The target is a ParB/sulfiredoxin domain-containing protein from Morganellaceae, possibly one domain of a longer chain. Its binding site is mainly helical, with several adjoining loops, and mixes hydrophobic and basic side chains.

Target sequence: MSNFSYPSFEEINFELPSLLKPEHIVKLPLQHQKKPITIEVDGLLFLKNLGKGAFCIDPRRWHRIKTYIAQGNVTYPEGLNDEFGVSDGRHRTLLLMQLYKRRFVPVVVDEKQSKEFIAAAKRLKALKF

The starting design is a 63-residue minibinder with four strands and an acidic N-terminal loop: EDVPSDDDDEYEEVIFTDEGNGRLRVITRYPPDDDGDSYIVTLIITVNDDDSYRIIYRARKIN

Computed backbone of the complex, before any changes:
Amino acid sequence: MSNFSYPSFEEINFELPSLLKPEHIVKLPLQHQKKPITIEVDGLLFLKNLGKGAFCIDPRRWHRIKTYIAQGNVTYPEGLNDEFGVSDGRHRTLLLMQLYKRRFVPVVVDEKQSKEFIAAAKRLKALKF
Amino acid sequence: EDVPSDDDDEYEEVIFTDEGNGRLRVITRYPPDDDGDSYIVTLIITVNDDDSYRIIYRARKIN
Repeated sequence: MSNFSYPSFEEINFELPSLLKPEHIVKLPLQHQKKPITIEVDGLLFLKNLGKGAFCIDPRRWHRIKTYIAQGNVTYPEGLNDEFGVSDGRHRTLLLMQLYKRRFVPVVVDEKQSKEFIAAAKRLKALKF
Repeated sequence: EDVPSDDDDEYEEVIFTDEGNGRLRVITRYPPDDDGDSYIVTLIITVNDDDSYRIIYRARKIN
């Protein structure tokens, strides 16, 4: 029987930066959208709406993003598609949920889409995870 | 200025297993990078009836 070894992405001991601050909003490439705002969404539903690829975690990106947070930086995942779902930030979403122990995470959306995002989140609540 | 990209991901193979009772297991294999390192990653997400949840992440280097 073969033995497996797990590569060590050592736990980074650090103080978690405060999650819910306006200065954590992701900077543009948003010059083509209208007004970014932050809303709280269920992180698991947000990821699931992207599809199965949302849960495919690249260990190198995981490590880089965790290190970025350990340096005192937090950027929010982005829901800048025309409909509810992750446009960028699947690793950030999972890491924020794991590190901050929150199912609901802040997400940057376009102000015009926020009503649709809230409505879509309600429709997806009953989905089995 | 180095904000980590979260979006540009090339995995070789993925296995999704819905284990019931709110438990999802995802095993992903990544091809070797420029340094020759490749990985098998296990993500386990459990959502309990009371909406509490757990996320287990493990990565194993293959090479």

All structures and binding effects here are computed, not measured. Each variant alters the binder and is compared with the template, the best design so far.

What happens when T28I, L43I and A59F are made together? Predicted affinity decreases sharply. In the template, these strand positions touch the target's Cys56, Phe55 and Ile57, and Pro59, respectively. Bulkier or differently branched side chains may fit badly here, but the variant has no reliable modelled pose, and no single change can be blamed.

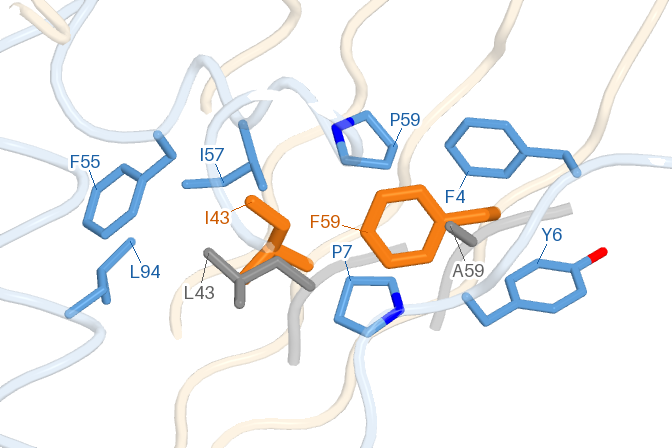
A59F and L43I are shown near the target's Phe55, Ile57 and Pro59, with old side chains gray, new ones orange and target residues blue. Throughout, dashed lines are the polar contacts of just the one model drawn; the discussion ignores those that don't recur across predictions.

How does a variant with D2N, V41A and R58Y fare? It is predicted to be severely damaging. The binder's Asp2 and Arg58 only graze the target, whereas its Val41, on strand 3, rests against target Pro59. Alanine could weaken that packing, though no dependable pose emerges to confirm it.

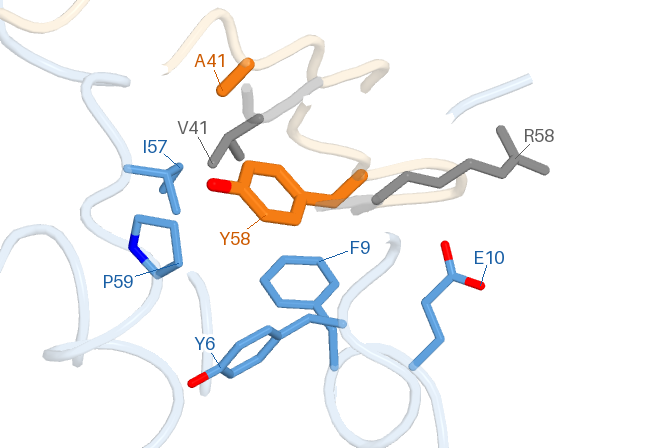
R58Y and V41A, with the target's Tyr6, Ile57 and Pro59.

What about D2Q, D7E and L43Q? This variant is far inferior by the score, and its placement is uncertain. D7E keeps a negative charge in a loop that lay near the target's acidic Asp88. L43Q puts a polar amide where leucine met target Phe55 and Ile57, a plausible but unisolated cause.

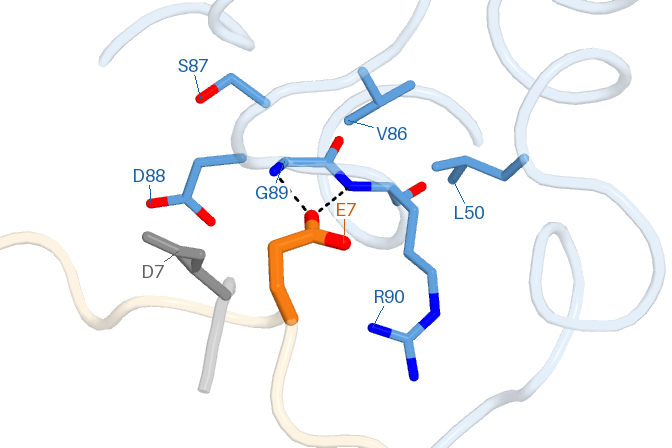
D7E, with the target's Asp88, Gly89 and Arg90.

What does Y30W do on its own? Predicted affinity increases, and the variant becomes the template. On strand 2, tyrosine hydrogen-bonded to the target backbone from Cys56 to Asp58 and packed against Ile57 through Pro59. Tryptophan keeps only the bond to Ile57 but extends the packing to Cys56. Its broader ring probably covers this loop better, although contacts elsewhere also shift.

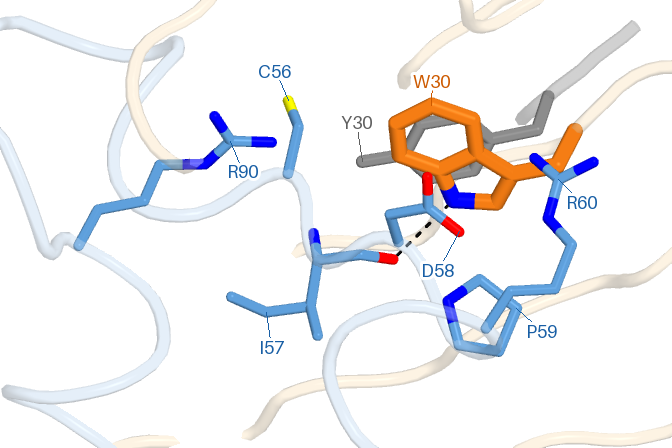
Y30W, with the target's Cys56, Ile57, Asp58 and Pro59.

How does T28Y affect binding? The variant is predicted to bind much more weakly. The binder's Thr28, also on strand 2, sits against target Cys56. With tyrosine there is no convincing pose, suggesting too little room for a large ring.

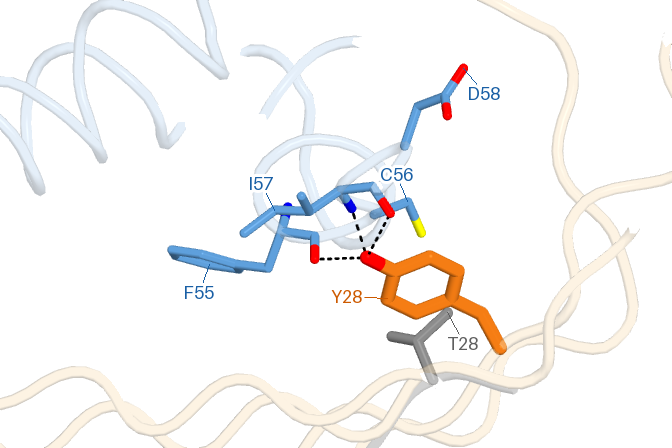
T28Y, with the target's Phe55, Cys56 and Ile57.

What follows from pairing Y11V with I55Y? The pair is predicted to be deleterious. Valine in the binder's loop loses the contact tyrosine made with target Cys56. On strand 4, the new tyrosine reaches target Trp62 and still packs and hydrogen-bonds with Gln98, but gives up isoleucine's contact with Met97. Either loss could matter.

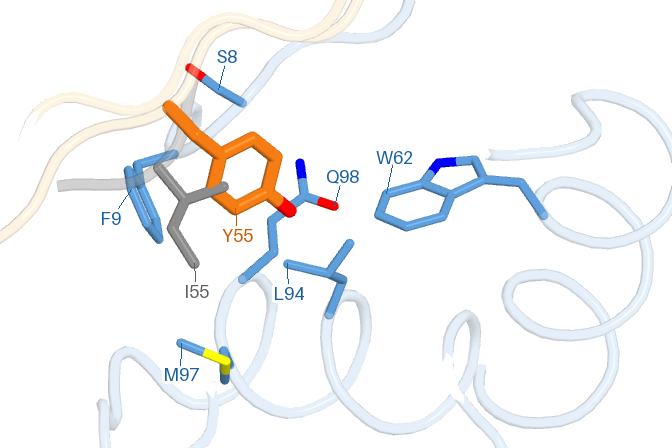
I55Y, with the target's Trp62, Met97 and Gln98.

Does P31M make a difference? It is predicted to be neutral, and the template stays. Proline and methionine at this loop position both just brush target Arg60, so the side chain seems to contribute little.

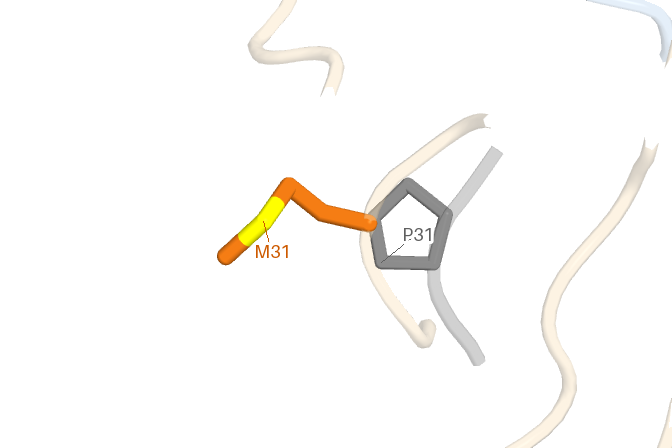
P31M, with no target residue close enough to be drawn.

What is the effect of W30N? Predicted affinity decreases steeply. Asparagine hardly reaches the target loop that tryptophan covered, and the hydrogen bond to Ile57 disappears. The binder's Tyr11 gains hydrogen bonds to target Cys56 and Arg90, but these apparently cannot replace a large ring's packing.

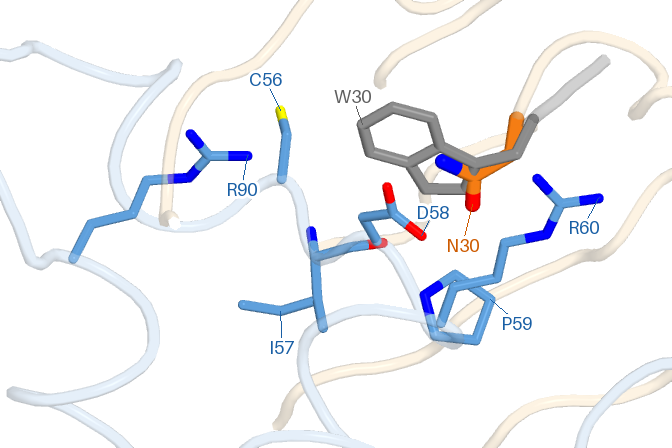
W30N, with the target's Cys56 through Arg60.

How do D2E, V26A and L43M perform together? They are predicted to be highly damaging. The binder's Asp2 has no lasting contact, but its Val26 and Leu43 both lean on target Phe55 from neighboring strands. Shrinking one and making the other more flexible may loosen that grip, though the variant yields no trustworthy pose.

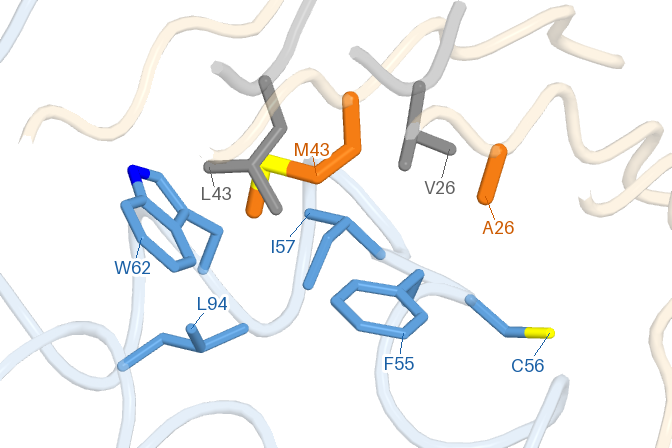
L43M and V26A, with the target's Phe55, Cys56 and Ile57.

Where do W30I and Y53Q leave the design? It is inferior by the score. Isoleucine, although hydrophobic, only skims the target's Ile57 through Arg60. Glutamine on strand 4 keeps hydrogen bonds to the backbone of target Met97 and Arg102 but loses touch with Lys101 and Arg103. The changes are not separated, though the result fits a preference for a broad ring at binder position 30.

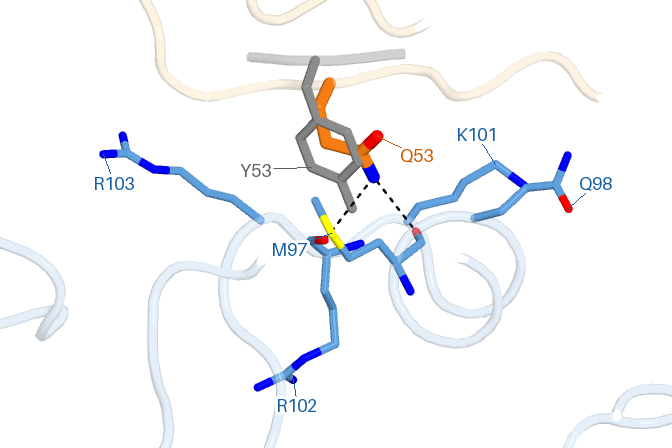
Y53Q, with the target's Met97, Lys101, Arg102 and Arg103.

What comes of V14A, D35I and L43Y? Much weaker binding is predicted, with no credible pose. The binder's Asp35 is in a loop without steady target contact. Alanine shortens the strand 1 side chain touching target Cys56, and tyrosine may crowd target Phe55, so there are at least two possible causes.

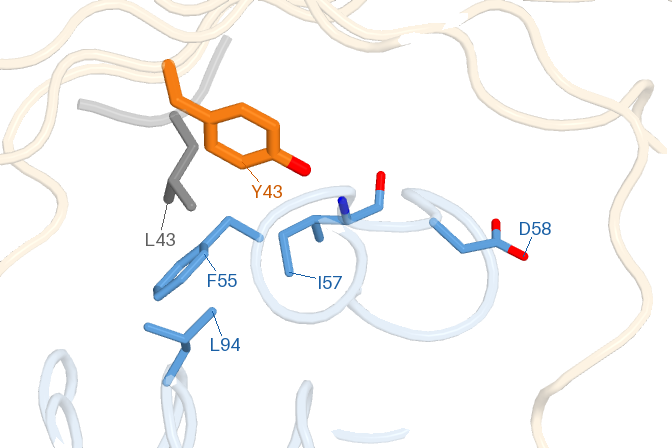
L43Y, laid onto the earlier design's pose, with the target's Phe55, Ile57 and Leu94.

How does Y39F compare with the template? It is predicted to be tolerated, with no clear gain, and is not kept. Phenylalanine on strand 3 preserves the packing against target Pro59 and adds Tyr6. The hydroxyl appears dispensable.

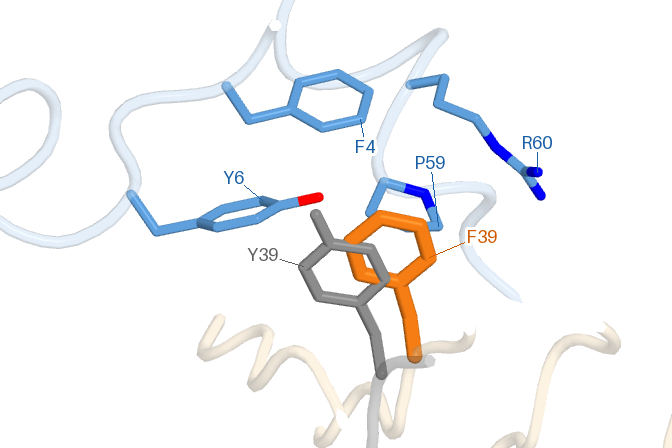
Y39F, with the target's Tyr6 and Pro59.

What do D37N and I56T bring? The pair is predicted to be beneficial and enters the template. Binder position 37, in a loop, has no steady contact before or after, and position 56, on strand 4, remains on the fringe of target Gln98. The binder's Val41 gains packing against target Ile57, but the changed residues' own contacts do not explain the improvement.

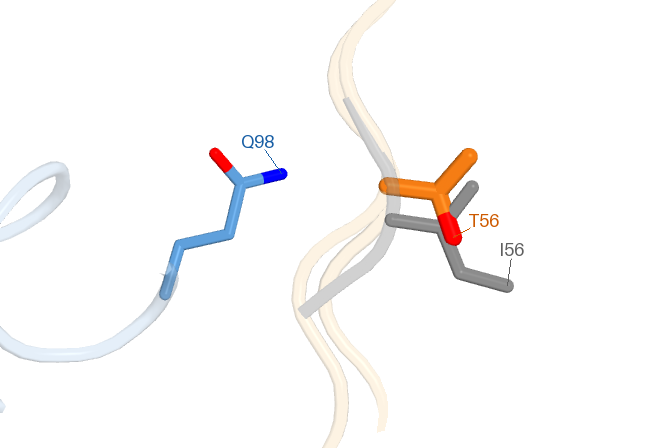
I56T, with the target's Gln98.

What happens with V3L and D8S? Predicted affinity is essentially unchanged, so the template stands. In the binder's N-terminal loop, leucine gains packing against target Tyr68 and Thr75, while serine trades a glancing contact with Arg61 for a backbone hydrogen bond to Arg90. Added contacts need not improve a design.

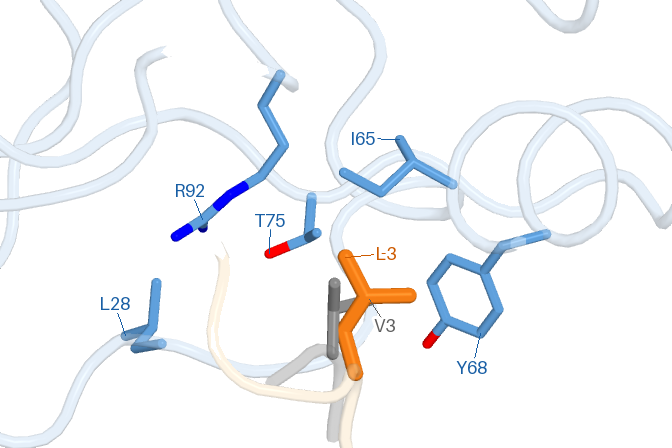
V3L, with the target's Tyr68 and Thr75.

And if D8S is paired with L43H? This combination is predicted to be strongly deleterious, and its pose is unresolved. Since D8S was tolerated alongside V3L, suspicion falls on histidine, a polar ring replacing the leucine that lay against target Phe55 and Ile57.

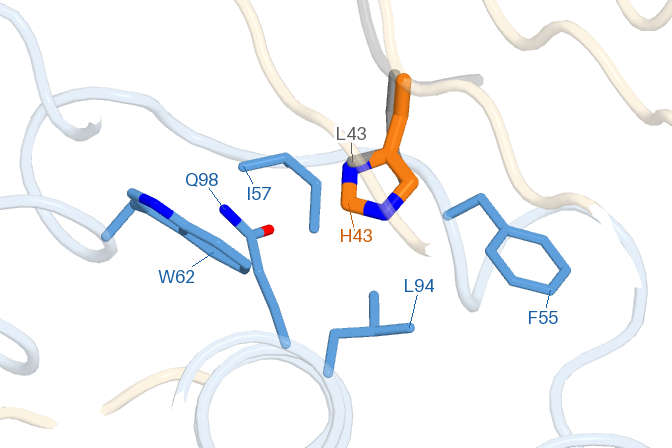
L43H, with the target's Phe55, Ile57 and Leu94.

How does A59P fare? It is about level by the score and is not carried forward. Alanine on strand 4 lightly touches target Phe4, Ser5, Tyr6 and Pro59, while proline settles against Tyr6. That extra packing seems to be worth little.

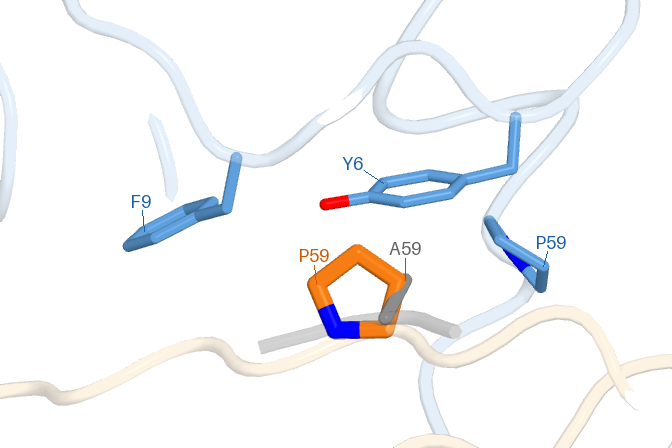
A59P, with the target's Tyr6, Phe9 and Pro59.

What results from D8S, V26M and Y53S? The variant is predicted to bind more tightly and becomes the template. Methionine keeps valine's contact with target Phe55 and also reaches Lys52. The binder's Ser53 sheds much of tyrosine's packing but still hydrogen-bonds to the backbone of target Met97 and Arg102, and adds a backbone-to-backbone bond with Lys101. Its Ser8 has no steady contact.

The pose also shifts: the binder's Glu13 and Asp18 form salt bridges with target Lys52 and Lys48, and its Ile45 meets Leu94. Some contacts are lost, including the bridge from binder Asp51 to target Arg103. The gain may come from this reseating and cannot be assigned to one change.

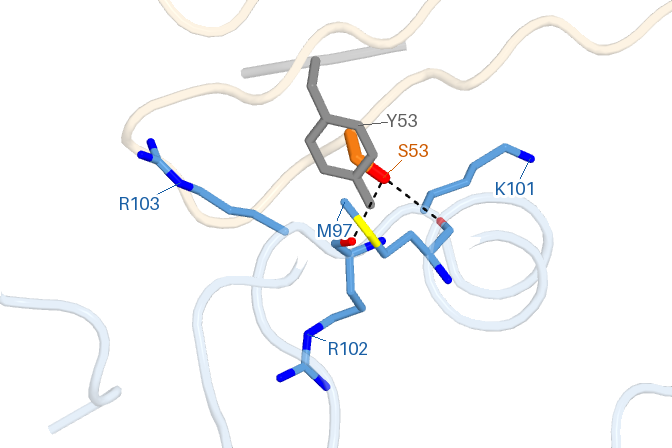
Y53S, with the target's Met97, Lys101, Arg102 and Arg103.

What is the outcome of Y11M, M26Q and I55Y? Predicted affinity decreases greatly, and no firm pose is found. The binder loses its ring against target Cys56, puts a polar group beside Phe55, and enlarges the side chain resting on Leu94, Met97 and Gln98. Any of these could contribute.

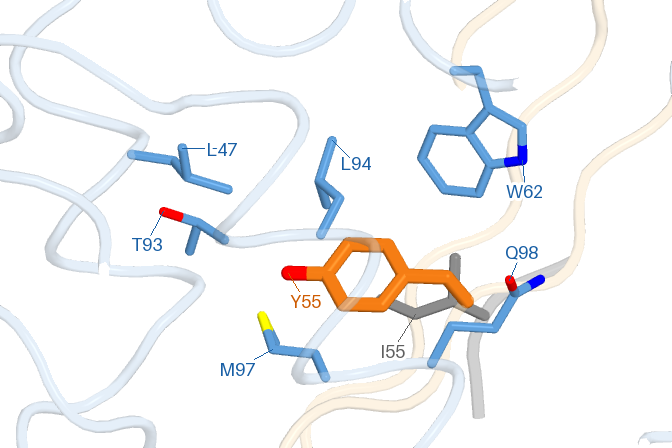
I55Y, laid onto the earlier design's pose, with the target's Leu94, Met97 and Gln98.

The best design overall carries D8S, V26M, Y30W, D37N, Y53S and I56T. It is far superior to the start by the score, and its interface is modelled with confidence.

Final sequence: EDVPSDDSDEYEEVIFTDEGNGRLRMITRWPPDDDGNSYIVTLIITVNDDDSSRITYRARKIN

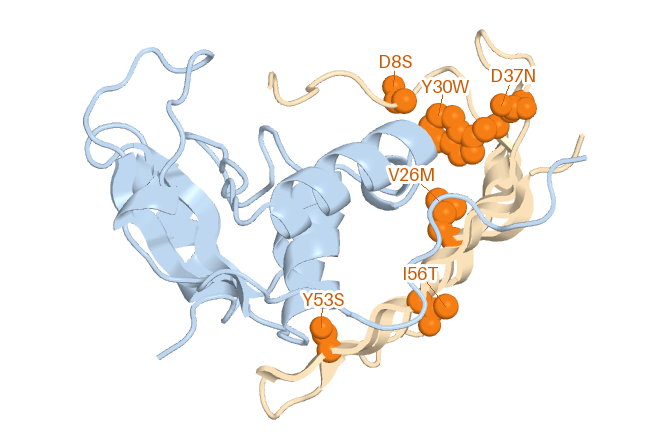
The whole final complex, with the target pale blue, the binder pale orange and side chains that differ from the start as orange spheres.

The predictions favor a hydrophobic sheet face laid over the target's Phe55 through Pro59. The clearest preferences are a large aromatic at binder position 30, with tryptophan the best tried, and a compact residue such as threonine at 28. The binder's Met26, Val41 and Leu43 complete this face. Every variant replacing Leu43 fares far worse in prediction, though each carries other changes too.

Around that core, the favored design keeps its Tyr11 against target Cys56, its Ile55 against Leu94, Met97 and Gln98, and its Ser53 hydrogen-bonded to the backbone near Arg102. Acidic binder residues at 7, 13, 18, 49 and 51 meet the target's lysines and arginines, although their individual value is untested. The predictions argue against a small side chain at binder position 30, a bulky ring at 28 and, less directly, polar groups against target Phe55 or tyrosine at binder position 55.